# Designing a nanobody against a bacterial HTH arsR-type domain-containing protein

Target sequence: MELNEKLFKALANKTRLEILRWLKDPENEIHVPTCVPISEEIKDYGGVCVSDLVNQSGLAQSTVSSYLNLLVEADLLIAVRHGKWTFYRRNEVAIQKLGALIKEEL

Starting nanobody, numbered sequentially rather than by an antibody scheme: QVQLVESGGGLVQAGGSLRLSCVVSGSISDEYIMGWYRQAPGKQRELVAAITDDGRTKYVDSVKGRFTISKDNAKKTVYLQMNSLKPEDTADYFCNLQEGDDIAGGVWGQGTQVTVSS

Predicted complex (target, then binder):
Amino acid sequence: MELNEKLFKALANKTRLEILRWLKDPENEIHVPTCVPISEEIKDYGGVCVSDLVNQSGLAQSTVSSYLNLLVEADLLIAVRHGKWTFYRRNEVAIQKLGALIKEEL
Amino acid sequence: QVQLVESGGGLVQAGGSLRLSCVVSGSISDEYIMGWYRQAPGKQRELVAAITDDGRTKYVDSVKGRFTISKDNAKKTVYLQMNSLKPEDTADYFCNLQEGDDIAGGVWGQGTQVTVSS
Repeated sequence: MELNEKLFKALANKTRLEILRWLKDPENEIHVPTCVPISEEIKDYGGVCVSDLVNQSGLAQSTVSSYLNLLVEADLLIAVRHGKWTFYRRNEVAIQKLGALIKEEL
Repeated sequence: QVQLVESGGGLVQAGGSLRLSCVVSGSISDEYIMGWYRQAPGKQRELVAAITDDGRTKYVDSVKGRFTISKDNAKKTVYLQMNSLKPEDTADYFCNLQEGDDIAGGVWGQGTQVTVSS
């Protein structure tokens, strides 16, 4: 992970920041985290689907999907595909490195 | 191809009960989420309760302990048992089926009105 324009552009949005915060503890931060039970059946599971975040944010699904893709491309989220479902969780290793880099380089 | 038909709505006094039914027609996948949503006049549609294919359930806080979502796989029906109804539960109630991330694959019923009089 590097401190670069792509990373900061991915973070420069209120809802994308909220997604990262909600995914710290989706059972308690998301109103009704319906995808978590399905994701728990998968070996490298854990996380939420697009519909949980649509219900939480009130945004269109296409907007939420675009935001999730930006966060995955910035290495801040991990996407796991299972059947017709895609589940998203935080990349905790990458996020910890980001904090260290900000402290050291900025 | 998949259709959802809700029934069981009506007028009820505060403290009363209603049972909503959602009958599923057509073929559905092994992995799905079915849910009940509600929309009061001038409000956005909100999720009330959800049930997964393997029977795990989730509820919004405002209905916990009063509402129960369940299903009967043989009848292809999902139920919402609503007890201790309050005037703030007044809304159109909609059944939803979600079989994956695809919005076009999501299915909504036509809704059934619940009115709770004080």

All structures and binding outcomes here are computational predictions, and none has been measured.

## Step 1: G100V

What happens when Gly100 in the nanobody's CDR3 becomes valine? Predicted binding is greatly reduced. Gly100 only grazes the target's Lys84 and Trp85, and the valine variant has no reliable pose. The loop may need glycine's small size or backbone freedom.

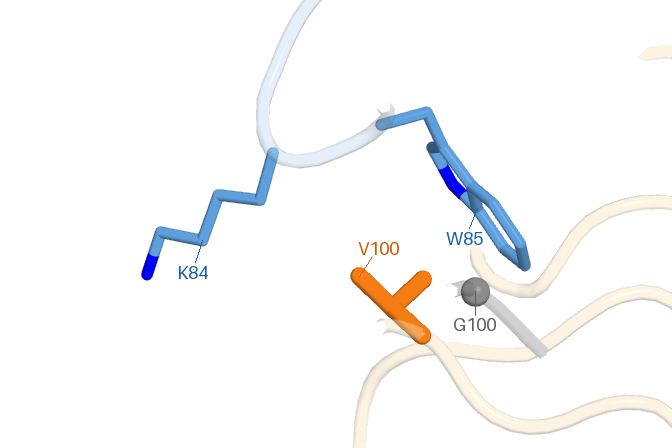
G100V near target Lys84 and Trp85, with the old side chain gray, the new one orange and target residues blue. The close-ups each come from a single predicted structure, whose polar contacts are dashed; the text counts only contacts that most of the models share.

## Step 2: I33M

How does methionine fare at CDR1 position 33? It reduces predicted binding. Ile33 packs against the target's Thr34, Cys35, Ile38 and Trp85, while the mutant cannot be placed with confidence. A long, flexible side chain probably fits this largely nonpolar patch less snugly.

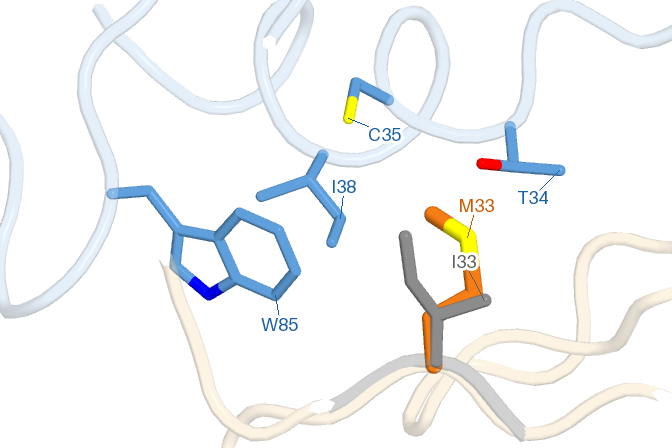
I33M overlaid on the parent's pose, with target Thr34, Cys35, Ile38 and Trp85.

## Step 3: I103P

What does proline do at CDR3 position 103? Predicted binding is reduced. Ile103 rests against the target's Gln61, and with proline no dependable complex emerges. Proline restricts the backbone and removes its NH, which may distort the loop.

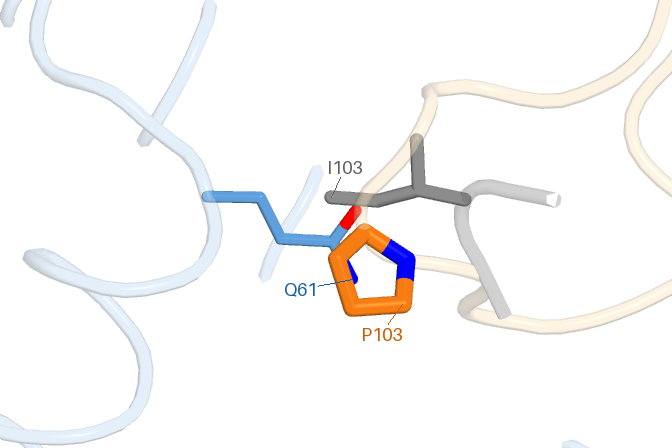
I103P overlaid on the parent's pose, with target Gln61.

## Step 4: A104G

What if Ala104 in CDR3 loses its methyl group? Predicted binding improves, and this variant becomes the parent. Ala104 has no consistent contact, and Gly104 only brushes the target's Ser51 and Gln61, but the pose shifts.

The nanobody's Ser29 gains a hydrogen bond to target Lys84, and its Glu31 trades a hydrogen bond to His82 for packing on Lys84 and Trp85. Its Ile33 and Arg56 lose their packing on target Thr34 and Pro37, respectively. Glycine's flexibility may let the nanobody settle differently.

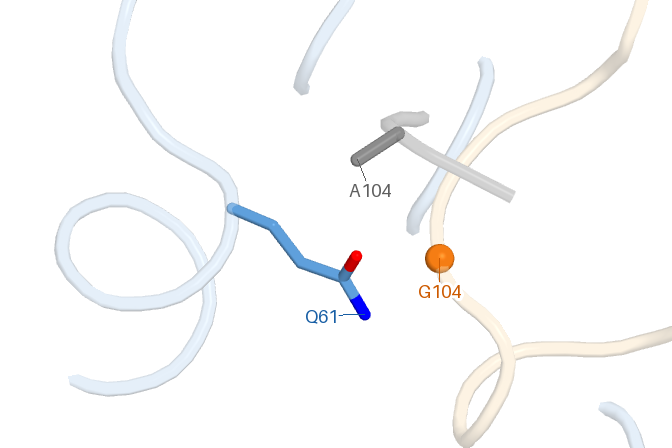
A104G with the earlier binder overlaid on the variant's pose, near target Gln61.

## Step 5: D101Y

How does tyrosine compare with Asp101 in CDR3? Predicted binding falls sharply. Asp101 packs on the target's Val50, Trp85 and Thr86, forms a salt bridge with Arg81 and hydrogen-bonds to Thr86, while its backbone bonds to Gln61 and Lys84. The mutant has no trustworthy pose, probably because a bulky, neutral ring cannot reproduce this polar network.

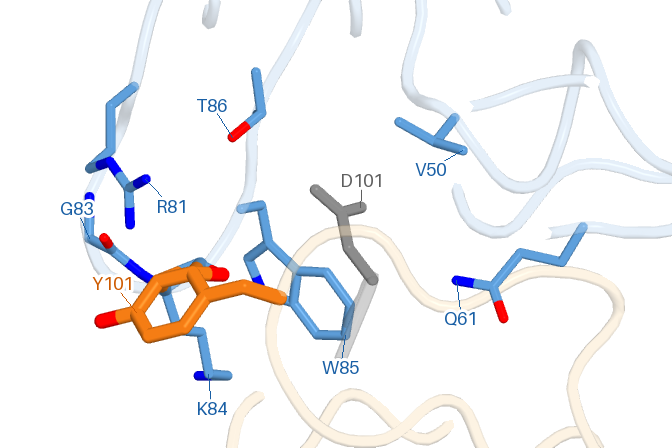
D101Y among target Val50, Gln61, Arg81, Lys84, Trp85 and Thr86.

## Step 6: R56W

What follows from tryptophan at CDR2 position 56? Predicted binding is much reduced. Arg56 lies against the target's Glu41, whereas the variant's placement is uncertain. A flexible, positive side chain plausibly suits this acidic neighbor better than a rigid aromatic one.

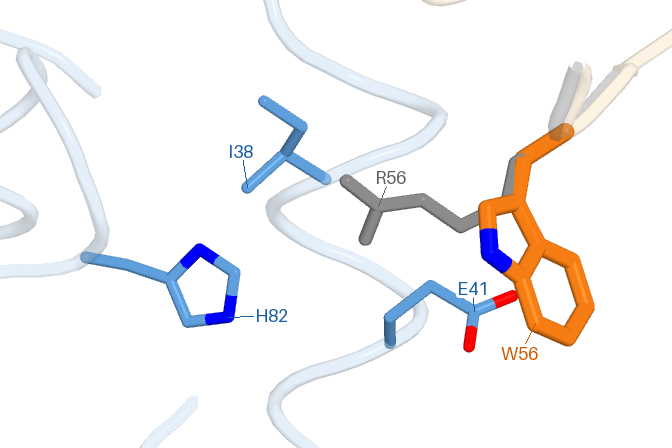
R56W overlaid on the parent's pose, with target Ile38, Glu41 and His82.

## Step 7: T52V

What is the effect of valine at CDR2 position 52? The reduction in predicted binding is large. Thr52 packs on the target's Pro37 and Ile38, yet similarly shaped valine yields no convincing complex. These nonpolar contacts do not explain the loss, though the hydroxyl might support the loop itself.

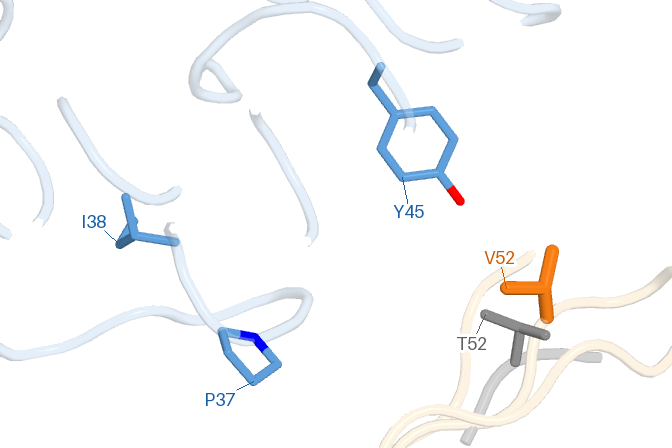
T52V beside target Pro37, Ile38 and Tyr45.

## Step 8: I33L

How does leucine, an isomer of isoleucine, do at CDR1 position 33? It greatly reduces predicted binding. In this parent, Ile33 touches the target's Cys35, Pro37, Ile38 and Trp85, but the leucine variant does not dock reliably. Together with methionine's result, this suggests that isoleucine's branching next to the backbone matters beyond hydrophobicity alone.

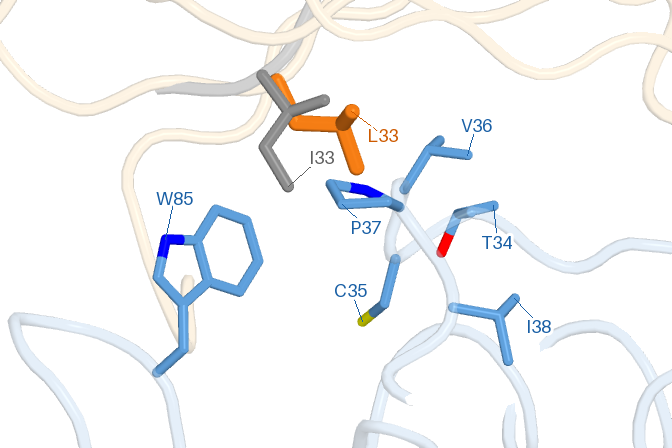
I33L beside target Cys35, Pro37, Ile38 and Trp85.

## Step 9: K58A

What happens when Lys58 in CDR2 is trimmed to alanine? Predicted binding is reduced. Lys58 packs on the target's Val36, Pro37 and Glu40 and forms a salt bridge with Glu40. In a shifted pose, Ala58 merely skims target Pro33 and Thr34. New contacts elsewhere, including one from the nanobody's Leu47 to target Val32, apparently cannot offset the losses.

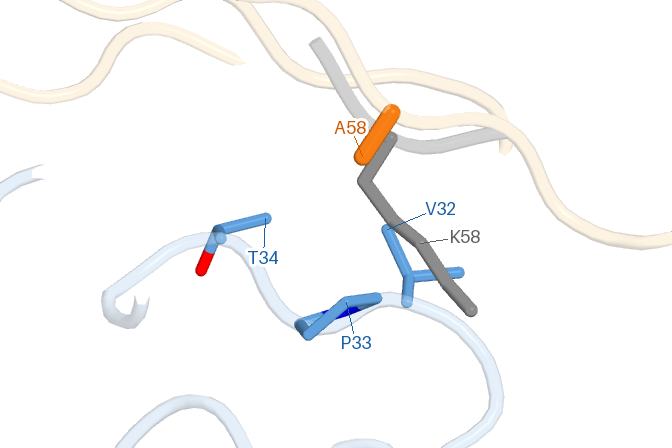
K58A with the parent overlaid on the variant's pose, near target Val32, Pro33 and Thr34.

## Step 10: Q98F

What does phenylalanine bring to CDR3 position 98? Predicted binding drops steeply. Gln98 packs on the target's Cys35 and hydrogen-bonds to Ser51 and Trp85. Phenylalanine's ring cannot make those bonds, which may be why no credible pose is found.

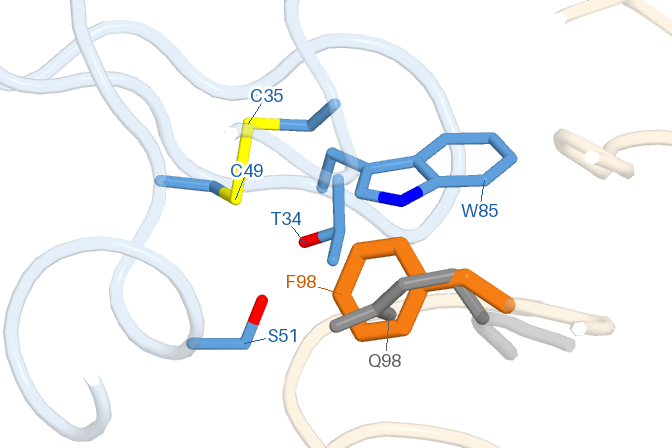
Q98F among target Thr34, Cys35, Cys49, Ser51 and Trp85.

## Step 11: E31I

How does isoleucine serve in place of Glu31 in CDR1? It reduces predicted binding. Glu31 packs on the target's Lys84 and Trp85. Ile31 instead meets Tyr45, His82 and Trp85, with a backbone hydrogen bond to Trp85. The pose moves, and the nanobody's Ser29 loses its bond to target Lys84. An acidic residue may help hold CDR1 near that lysine.

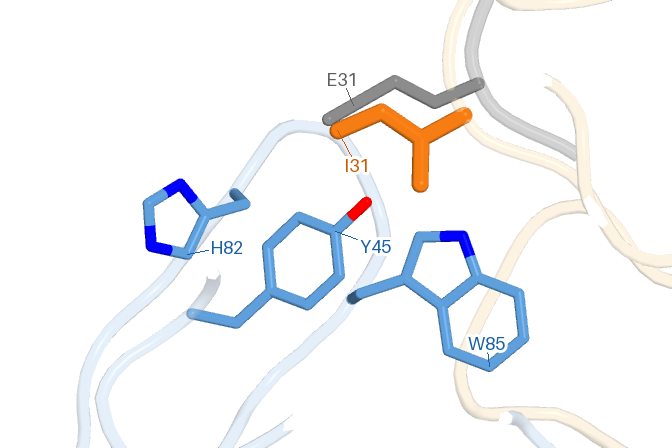
E31I with the parent overlaid on the variant's pose, near target Tyr45, His82 and Trp85.

## Step 12: G106N

What if Gly106 in CDR3 becomes asparagine? Predicted binding is strongly reduced. Gly106 has no lasting contact with the target and the mutant's pose is unresolved, so the contacts offer no explanation.

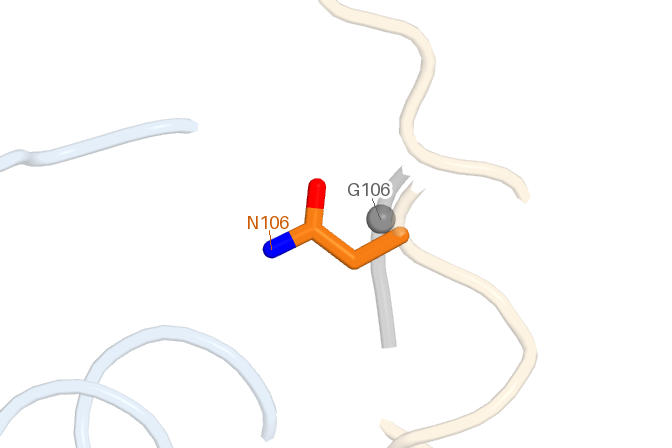
G106N overlaid on the parent's pose, with no target residue close enough to draw.

## Step 13: K58E

What does reversing the charge at CDR2 position 58 do? It reduces predicted binding severely, leaving no reliable complex. Glutamate cannot keep Lys58's salt bridge to the target's Glu40 and probably repels that residue, which would explain a larger loss than with alanine.

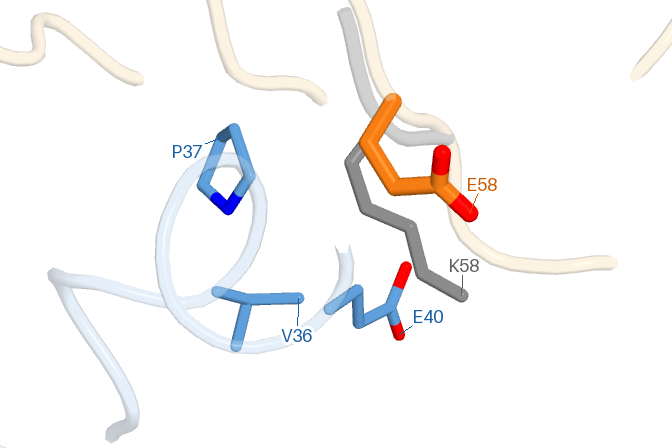
K58E overlaid on the parent's pose, with target Val36, Pro37 and Glu40.

## Step 14: G100L

How does leucine fare at CDR3 position 100? Predicted binding is greatly reduced. Gly100 sits lightly against the target's Lys84 and Trp85, and leucine, like valine, leaves the pose in doubt. Both results suggest little tolerance for bulk here.

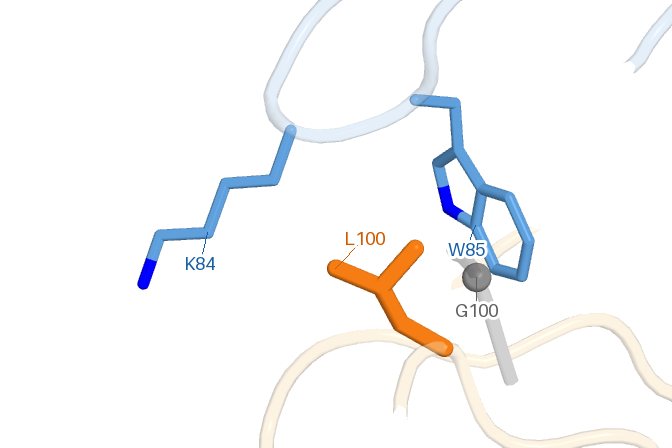
G100L near target Lys84 and Trp85.

## Step 15: D102W

What comes of replacing Asp102 in CDR3 with tryptophan? Predicted binding suffers a large reduction. Asp102 makes no regular target contact, so no lost interaction explains why the variant cannot be placed. The large ring might disturb the loop around the nanobody's Asp101.

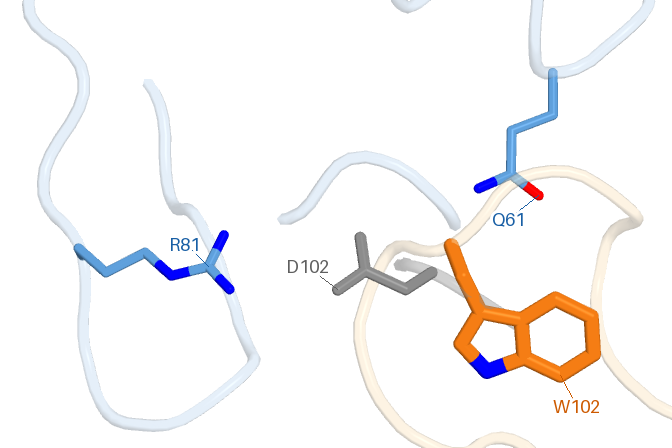
D102W near target Gln61 and Arg81.

## Step 16: G106P

What does proline do at CDR3 position 106? Predicted binding improves, and this variant becomes the parent. Where glycine had no stable contact, Pro106 packs on the target's Val54.

The nanobody's Gln98 gains packing on target Ser51 and a hydrogen bond to the Thr34 backbone, and its Ala50 moves from target Pro37 to Val36. Its Glu31 and Ile33 lose contact with Trp85 and Pro37, respectively. Proline may both stiffen the loop and offer a nonpolar surface, neither of which asparagine would do as well.

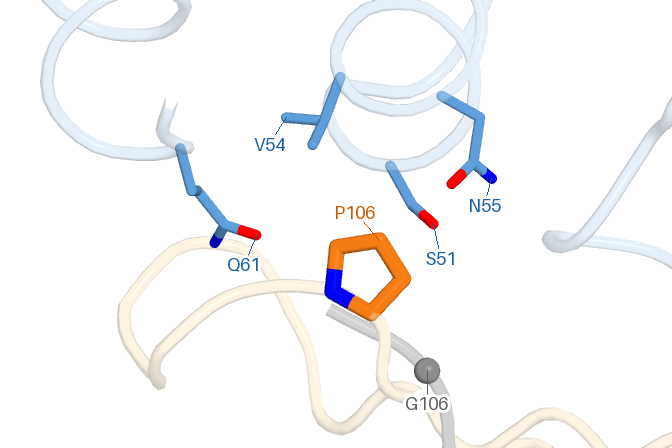
G106P among target Ser51, Val54, Asn55 and Gln61.

## Step 17: E31Y

How does tyrosine do at CDR1 position 31? Predicted binding is heavily reduced. Glu31 rests on the target's Lys84, and the tyrosine variant has no well-defined pose. As with isoleucine, losing the negative charge near that lysine may contribute.

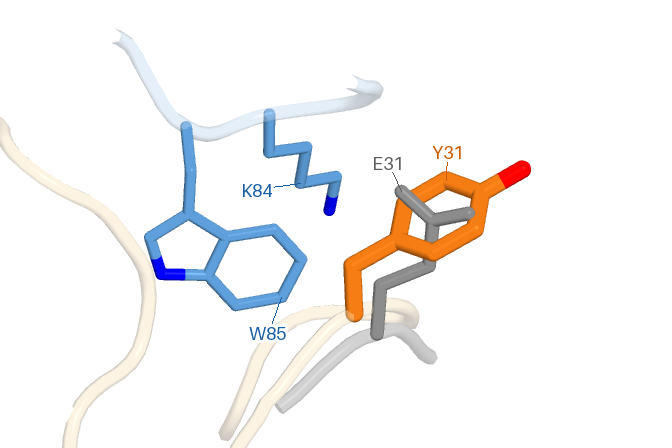
E31Y overlaid on the parent's pose, with target Lys84 and Trp85.

## The resulting design

The best design carries A104G/G106P. Its predicted binding is greatly improved over the start, and its interface is modelled with moderate confidence.

Final sequence: QVQLVESGGGLVQAGGSLRLSCVVSGSISDEYIMGWYRQAPGKQRELVAAITDDGRTKYVDSVKGRFTISKDNAKKTVYLQMNSLKPEDTADYFCNLQEGDDIGGPVWGQGTQVTVSS

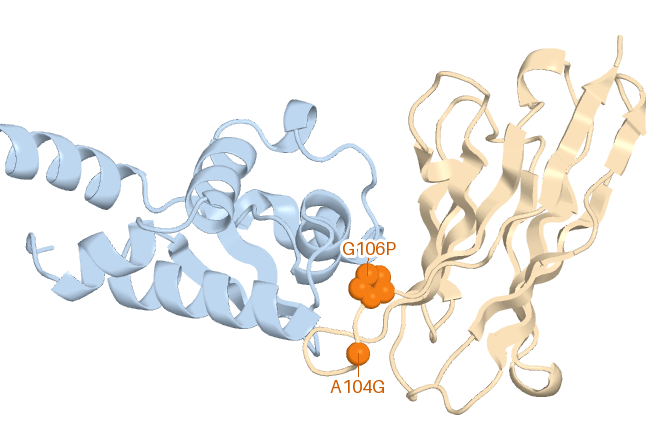
The whole final complex, with the target pale blue, the nanobody pale orange and side chains that differ from the start as orange spheres.

## What this target wants from a binder

The predictions favor a CDR3 with small, acidic Asp101 against the target's Lys84 to Thr86, and polar Gln98 bonding to target Thr34 and Trp85. The backbones of nanobody residues 100, 101, 103 and 105 hydrogen-bond to target Gln61. Glycine is favored at 100 and 104, and proline at 106, against target Val54.

In CDR1 and CDR2, they favor Ile33 on the target's Cys35, Ile38 and Trp85, and Thr52 on Pro37 and Ile38. Charges are complementary: the nanobody's Arg56 and Lys58 pair with target Glu41 and Glu40, while its Asp30 and Glu31 sit by target Lys84. Framework residues Tyr37, Gln44, Leu47 and Trp108 also contact the target's His31 to Val36 loop, though none was varied.

The predictions disfavor aromatic replacements at nanobody positions 31, 56, 98, 101 and 102, bulk at 100, proline at 103, asparagine at 106 and removing or reversing the charge at 58. Even conservative swaps at 33 and 52 reduce predicted binding.